The target is an HPt domain-containing protein from Arthrobacter.

Target sequence: MQVLPLVDLAVLSELESQLNDPLPAKAFAGDYVAGFPERQLRLRDSVGGRDLPAALDAALSLRNASTMVGAARLAGLATDVLAAVGAADLETLRRLLPLVERCGLETVEDLRSGYLADAVIRLPQDRGGVSR

Starting binder: MDEIEKIVEELIEKMEKKYGIKLSDKRKEQLKEIFKDFEDLSDESRKDLIYDFLKIYGDMGEKFSKFAKDKFGF

Structure prediction before any mutation:
Amino acid sequence: MQVLPLVDLAVLSELESQLNDPLPAKAFAGDYVAGFPERQLRLRDSVGGRDLPAALDAALSLRNASTMVGAARLAGLATDVLAAVGAADLETLRRLLPLVERCGLETVEDLRSGYLADAVIRLPQDRGGVSR
Amino acid sequence: MDEIEKIVEELIEKMEKKYGIKLSDKRKEQLKEIFKDFEDLSDESRKDLIYDFLKIYGDMGEKFSKFAKDKFGF
């Protein structure tokens, strides 16, 4: 069951190739990282409030964004959350929440330190140097 | 095959021809699943997803977004 990577970079590299431009993929991944805390709060609040329709919406939204950025492991966990929502299984939802949170932190850090760091390290707009 | 999946697959083929691009099979499956999710999303989440399509796919994203808005009434 643990065959999914945190981030499947083929997803992002295919997007760069399609557009012959790395900037849209970088921007989307950056927005995904920046927006993840709010997305996780939505899921936590909906599950904690026992609001299954809101939990469904939050989990679908999480899976869609994770799939689009290539966050394969987190997308898999979101699928597990959706199954628990469909079963109205609040105990399973509460157990899944910390797994989603931990995987989400790992995913965001992997994107930040890997895919996004290549653009940040050399300040791509500067083209003229490594430092600064 | 799901009716939405069939329509999305046909739209992808038309866009690949029109824009001279080639999506992987994995990307095509991803798009079909995302479009099926529009049915169950809130209007607010639908709009967020449309924004992501436009950011990622540009003109092709606009075609997918128009299809989604027309199909699901938002």

All structures and binding effects described here are inferred by computation rather than observed in experiments.

## Candidate 1: D37→Y

With D37→Y in the binder's helix 2, computed binding goes down. The aspartate lies against target L60 and forms a salt bridge with target R63. Tyrosine still reaches L60 but has no negative charge to offer the arginine, which probably accounts for the decline. Farther away, binder L23 and S24 also lose their contacts with target Q18 and E14.

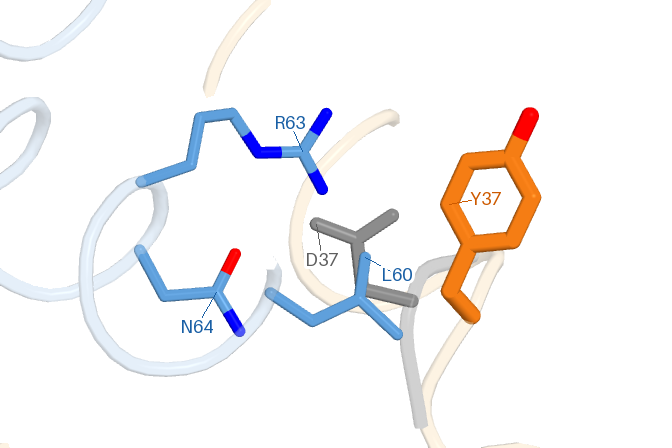
D37→Y beside target L60, R63 and N64, with the old side chain in gray, the new one in orange and target residues in blue. Each close-up shows one of several predicted models, with close polar atoms joined by dashes; a bond that most other predictions lack is treated as absent in the text.

## Candidate 2: K22→L

The loop replacement K22→L is expected to reduce affinity. Lysine only grazes target Q18, and leucine makes no lasting contact. Binder I34 and F53 gain contacts elsewhere, so the interface offers little explanation. A charged side chain may simply suit this peripheral spot better than a greasy one.

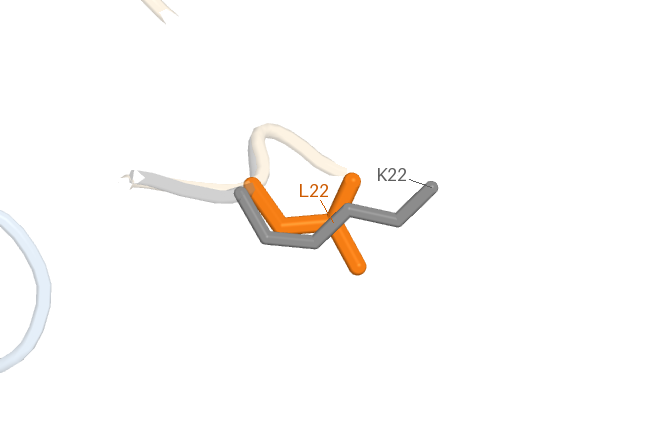
K22→L, with no target residue near enough to draw.

## Candidate 3: I56→F

Putting I56→F into helix 3 sends computed binding sharply down. Isoleucine nestles among target L15, F28 and M68, a hydrophobic patch, whereas the phenylalanine version cannot be placed reliably on the target. Both side chains are nonpolar, so the likely problem is the size and shape of the rigid ring.

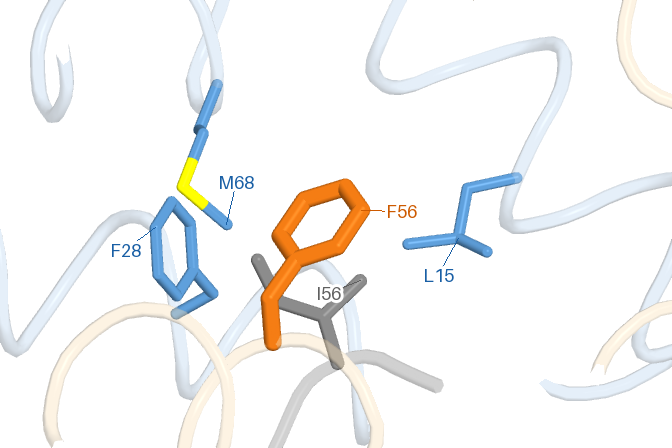
I56→F with target L15, F28 and M68.

## Candidate 4: L41→K

L41→K, in the loop after helix 2, is expected to reduce affinity greatly. Leucine makes a nonpolar contact with target L60, and with lysine no dependable binding mode emerges. A positive charge is plausibly a poor partner for that leucine, especially with target R63 nearby.

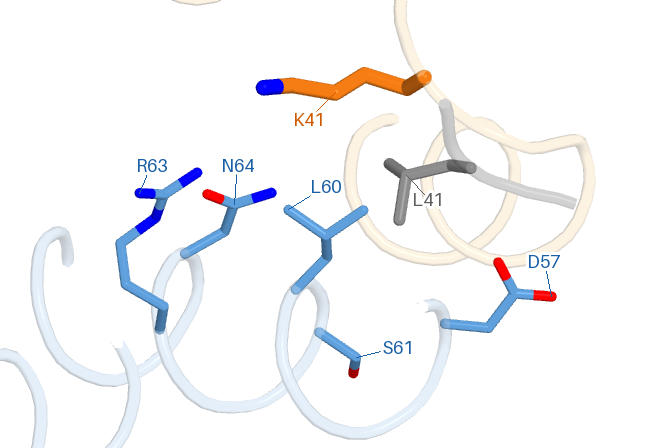
L41→K near target D57, L60, S61, R63 and N64.

## Candidate 5: I21→Y, I56→T, Y57→N

When I21→Y, I56→T and Y57→N are combined, computed binding goes down steeply. In the starting binder, loop residue I21 brushes target Q18, I56 sits in the hydrophobic patch, and Y57 lightly touches target L15. The candidate's position on the target is uncertain. Smaller, more polar residues at 56 and 57 probably cover the patch poorly, but the three effects cannot be separated.

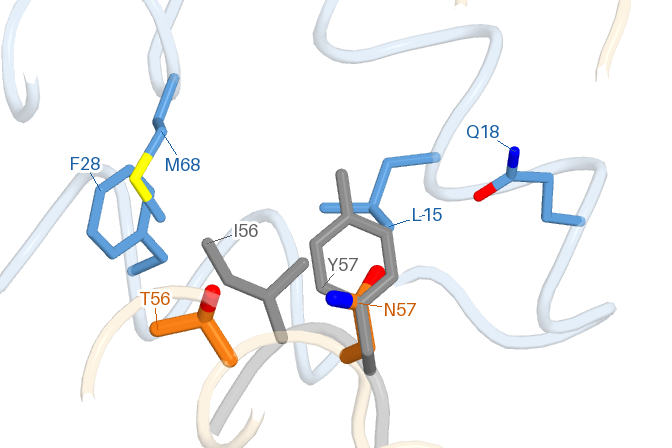
I56→T and Y57→N, overlaid on the earlier design's pose, with target L15, Q18, F28 and M68.

## Candidate 6: D52→I

D52→I in helix 3 is expected to enhance affinity. The aspartate holds a charge against target F28 and M68, neither of which can compensate it. Isoleucine keeps those neighbors and also reaches target A65, while binder F53 picks up M68. The gain likely comes from matching a nonpolar surface with a nonpolar side chain. This becomes the best design so far.

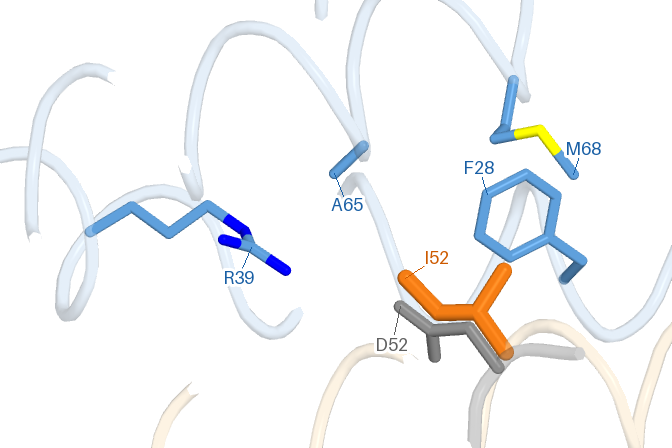
D52→I among target F28, R39, A65 and M68.

## Candidate 7: K22→L, L41→F, I56→V

Adding K22→L, L41→F and I56→V to the best design so far takes computed binding far down. Binder K22 has no regular partner, but L41 covers target L60 and I56 meets target L15, F28 and M68. The new complex cannot be modelled with confidence. Phenylalanine may crowd one site and valine underfill the other, and K22→L is already unfavorable alone, so the blame stays unassigned.

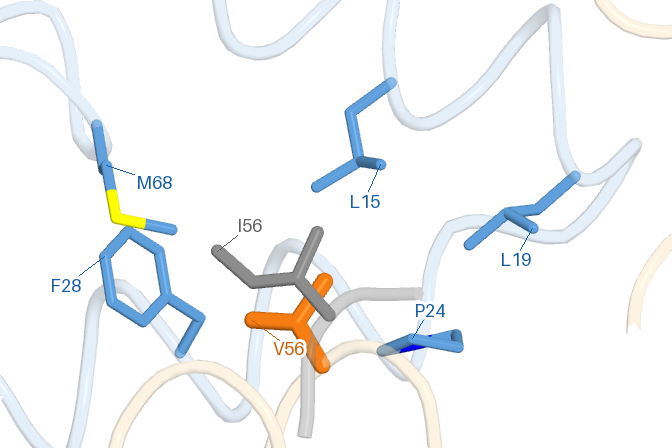
I56→V with target L15, L19, P24, F28 and M68.

## Candidate 8: L23→I, L31→S, D40→N

Together, L23→I, L31→S and D40→N are expected to reduce affinity substantially. Loop position 23 keeps its contact with target Q18. In helix 2, serine retains only a trace of leucine's contact with target M68, and asparagine loses the aspartate's faint contacts with target D57 and L60. Binder D37 also lets go of target L60 and R63. These losses may outweigh the hydrogen bonds gained by binder S24 and R27, though no single replacement can be held responsible.

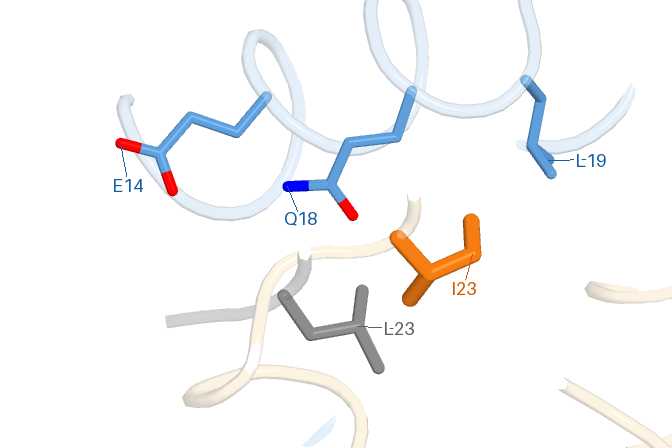
L23→I beside target E14, Q18 and L19.

## Candidate 9: L23→M

Computed binding goes down with L23→M. Methionine rests against target Q18 just as leucine does. Binder R27 and I34 add contacts, while binder I52 slips away from target A65. That mixed picture does not settle the cause, although the more flexible methionine may cost more to hold in place.

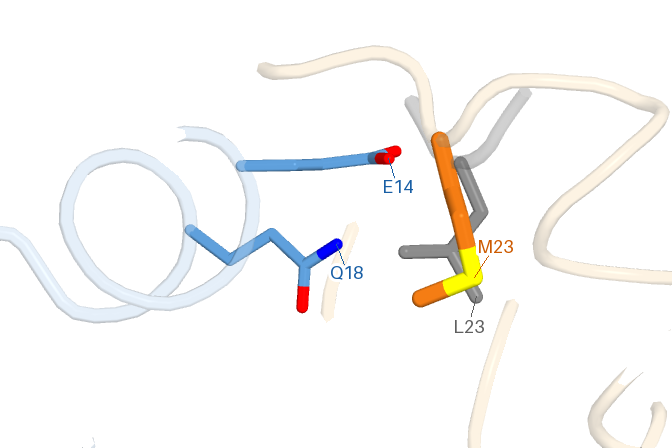
L23→M beside target E14 and Q18.

## Candidate 10: Y57→D

A large reduction in affinity is expected from Y57→D in helix 3. In the best design so far, the tyrosine lies against target L15 and M68, and with aspartate there is no trustworthy placement of the binder. Trading a broad aromatic surface for a short, charged group probably removes useful cover from the hydrophobic patch.

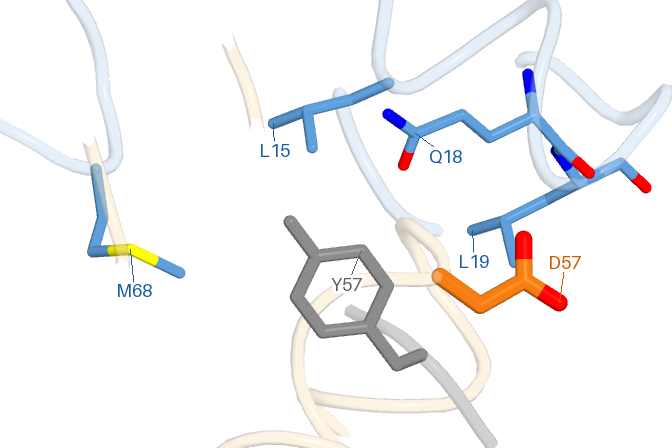
Y57→D, overlaid on the earlier design's pose, with target L15, Q18, L19 and M68.

## Candidate 11: L31→I

With L31→I in helix 2, computed binding goes up. Curiously, leucine touches target M68 and isoleucine has no persistent target contact. Binder R27 gains a hydrogen bond to the backbone of target V11, and binder S45 gains one to target S61, while binder I52, F53 and Y57 each give up some nonpolar contact. The benefit may be indirect, through the way the helices settle. This is now the best design so far.

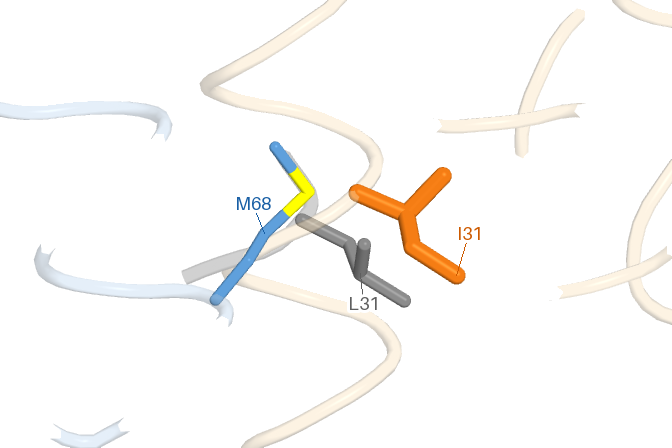
L31→I near target M68.

## Candidate 12: S45→N

S45→N, early in helix 3, is expected to reduce affinity markedly. Serine hydrogen-bonds to target R42, D57 and S61. Asparagine keeps R42 and D57, and presses against the latter, but misses S61. Binder L23 and R27 also lose contacts at the far end of the interface, suggesting that the larger side chain nudges the whole binder out of position.

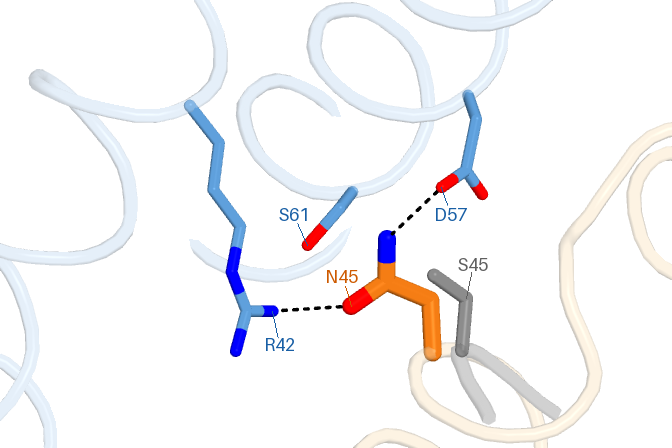
S45→N among target R42, D57 and S61.

## Candidate 13: Q30→T

Computed binding goes up when helix 2 receives Q30→T. Both side chains lie against target T67, and binder Y57 regains its contact with target L15. The compact threonine may make the same contact with less flexibility to give up, though the evidence for that is thin. The replacement joins the best design so far.

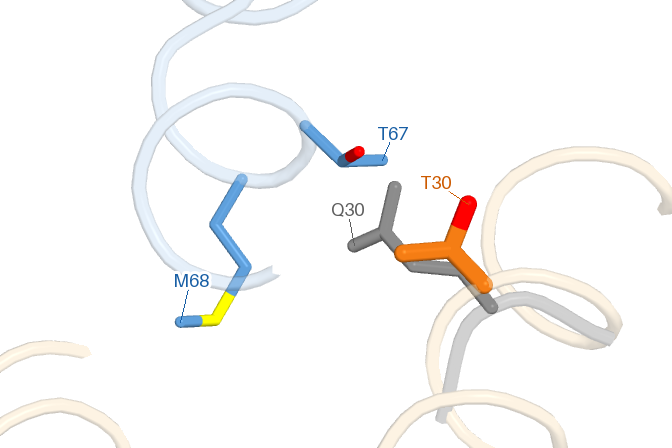
Q30→T near target T67 and M68.

## Candidate 14: K6→R, I34→A, D48→E

The set K6→R, I34→A and D48→E brings computed binding down a long way. Position 6, in helix 1, stays clear of the target. In helix 2, isoleucine spans target N64 and M68, but alanine reaches only N64. In helix 3, glutamate forms salt bridges with target R39 and R42 and a hydrogen bond with target S61, all new at this position. Meanwhile binder S45 loses S61, and binder Y57 loses target L15 and L19. Lost nonpolar contact may be the main cost, but this candidate alone cannot show it.

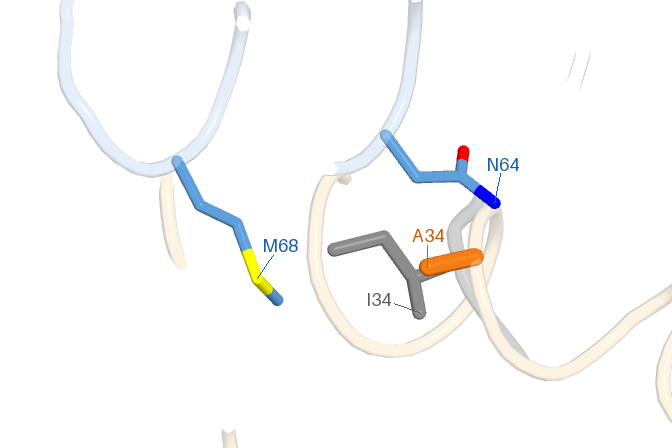
I34→A beside target N64 and M68.

## Candidate 15: R27→T, F38→L, D48→E

R27→T, F38→L and D48→E are jointly expected to enhance affinity. In helix 2, arginine's contacts with target V11, E14 and L15 give way to a threonine hydrogen bond with target Q18, which the backbone of binder S24 now engages too. Neither residue at 38 contacts the target steadily. Glutamate at 48, longer than aspartate, again reaches target R39 and R42. Those salt bridges are an appealing explanation, but they also appear in candidate 14 and are never tested alone. All three replacements enter the best design so far.

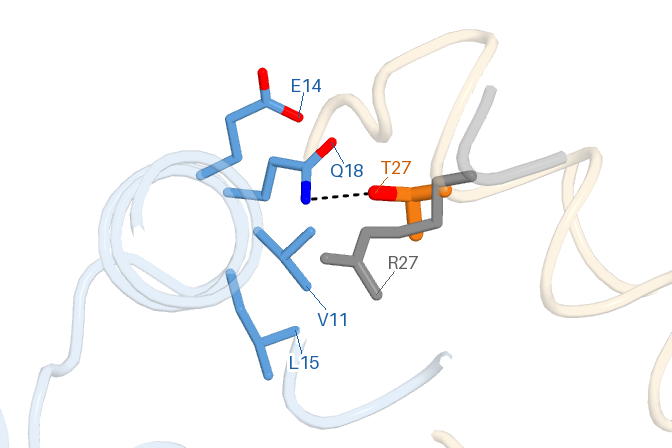
R27→T with target V11, E14, L15 and Q18.

## Candidate 16: I34→A

On its own, I34→A makes computed binding go down heavily. Isoleucine bridges target N64 and M68, and the alanine version finds no well-defined position on the target. A methyl group is probably too small to fill that space, which supports I34→A as a contributor to the result for candidate 14.

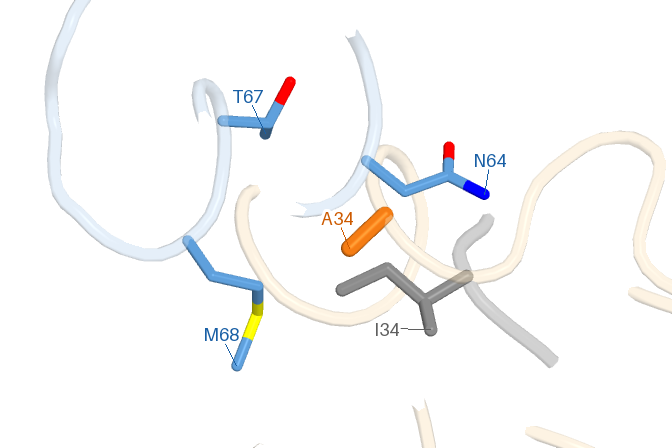
I34→A with target N64, T67 and M68.

## Candidate 17: K36→E

The charge reversal K36→E in helix 2 is expected to reduce affinity considerably. Neither side chain has a stable target contact, and no other contacts change, so the interface leaves this unexplained. Extra negative charge beside binder D37 and D40 might unsettle the helix, but that is speculation.

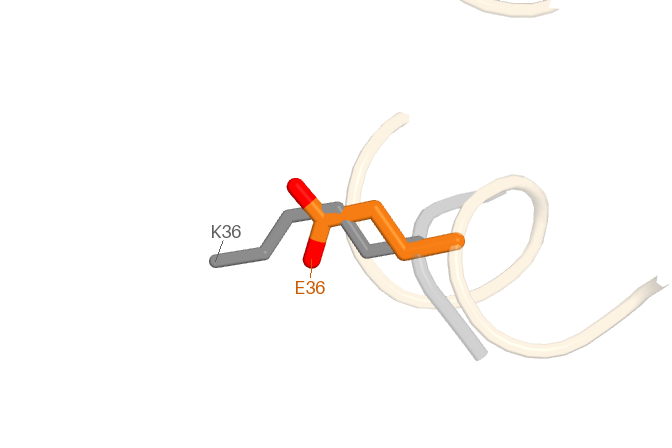
K36→E, with no target residue within drawing range.

## Candidate 18: S45→N

Tried on the updated binder, S45→N drives computed binding strongly down. Serine still links target R42, D57 and S61, and this time the asparagine version yields no credible arrangement of the complex. Similar outcomes in two backgrounds suggest that this polar site has little room beyond a serine.

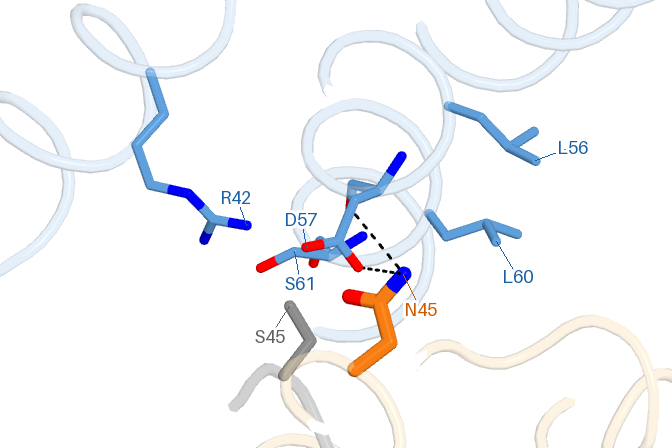
S45→N with target R42, L56, D57, L60 and S61.

## Candidate 19: I34→A, L54→V, D59→S

Combining I34→A, L54→V and D59→S is expected to reduce affinity. Alanine only skims target N64 and M68, while position 54 in helix 3 and position 59 in helix 4 make no sustained target contact before or after. Binder L49 and F53 now meet M68, but binder I52 loses it and binder E48 loses target R39. The decline is milder than with I34→A alone, so the other replacements may allow some compensating adjustment.

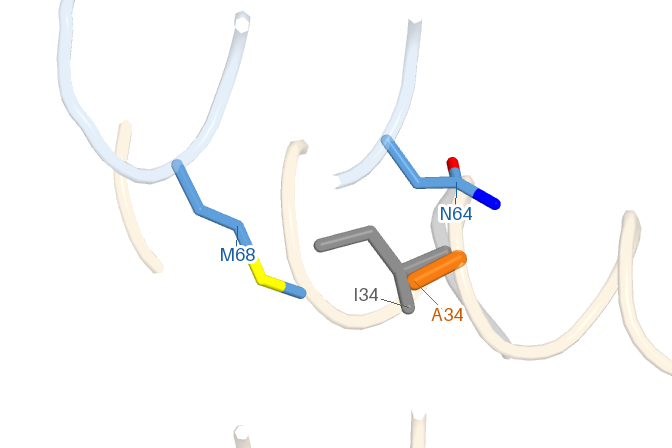
I34→A near target N64 and M68.

## What the predictions favor

The best design overall is candidate 15, which carries R27→T, Q30→T, L31→I, F38→L, D48→E and D52→I. Its computed binding is far above that of the starting binder, and its interface is modelled with confidence.

Final binder: MDEIEKIVEELIEKMEKKYGIKLSDKTKETIKEIFKDLEDLSDESRKELIYIFLKIYGDMGEKFSKFAKDKFGF

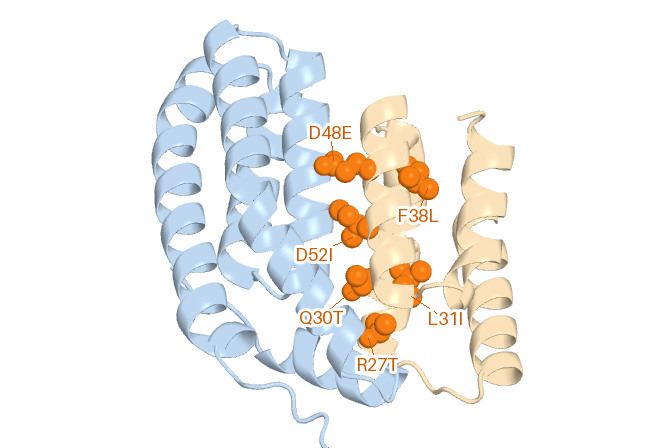
The whole final complex, with the target in pale blue, the binder in pale orange and side chains that differ from the start as orange spheres.

The predictions favor well-fitted nonpolar side chains over the target's L15, L19, F28 and M68. Binder I52, I56 and Y57 cover this patch from helix 3, and I34 reaches M68 and N64 from helix 2. Beside it, threonine suits binder position 30 against target T67, and leucine suits position 41 against target L60. Isoleucine is preferred at 31, apparently for indirect reasons.

Around that center, the favored design pairs charges: binder D37 with target R63, E48 with target R39 and R42, K26 with target D8, and K55 with target D31. Of these, only D37 is probed alone. Small hydroxyl side chains supply hydrogen bonds, with binder S42 and S45 at target D57, S45 also at target R42 and S61, and binder S24 and T27 at target Q18, next to binder L23.

The predictions argue against charge at binder positions 41, 52 and 57, a bulky ring at 56, alanine at 34, asparagine at 45 and methionine at 23. They also favor keeping binder K22 and K36, so a residue with little or no target contact is not necessarily free to change.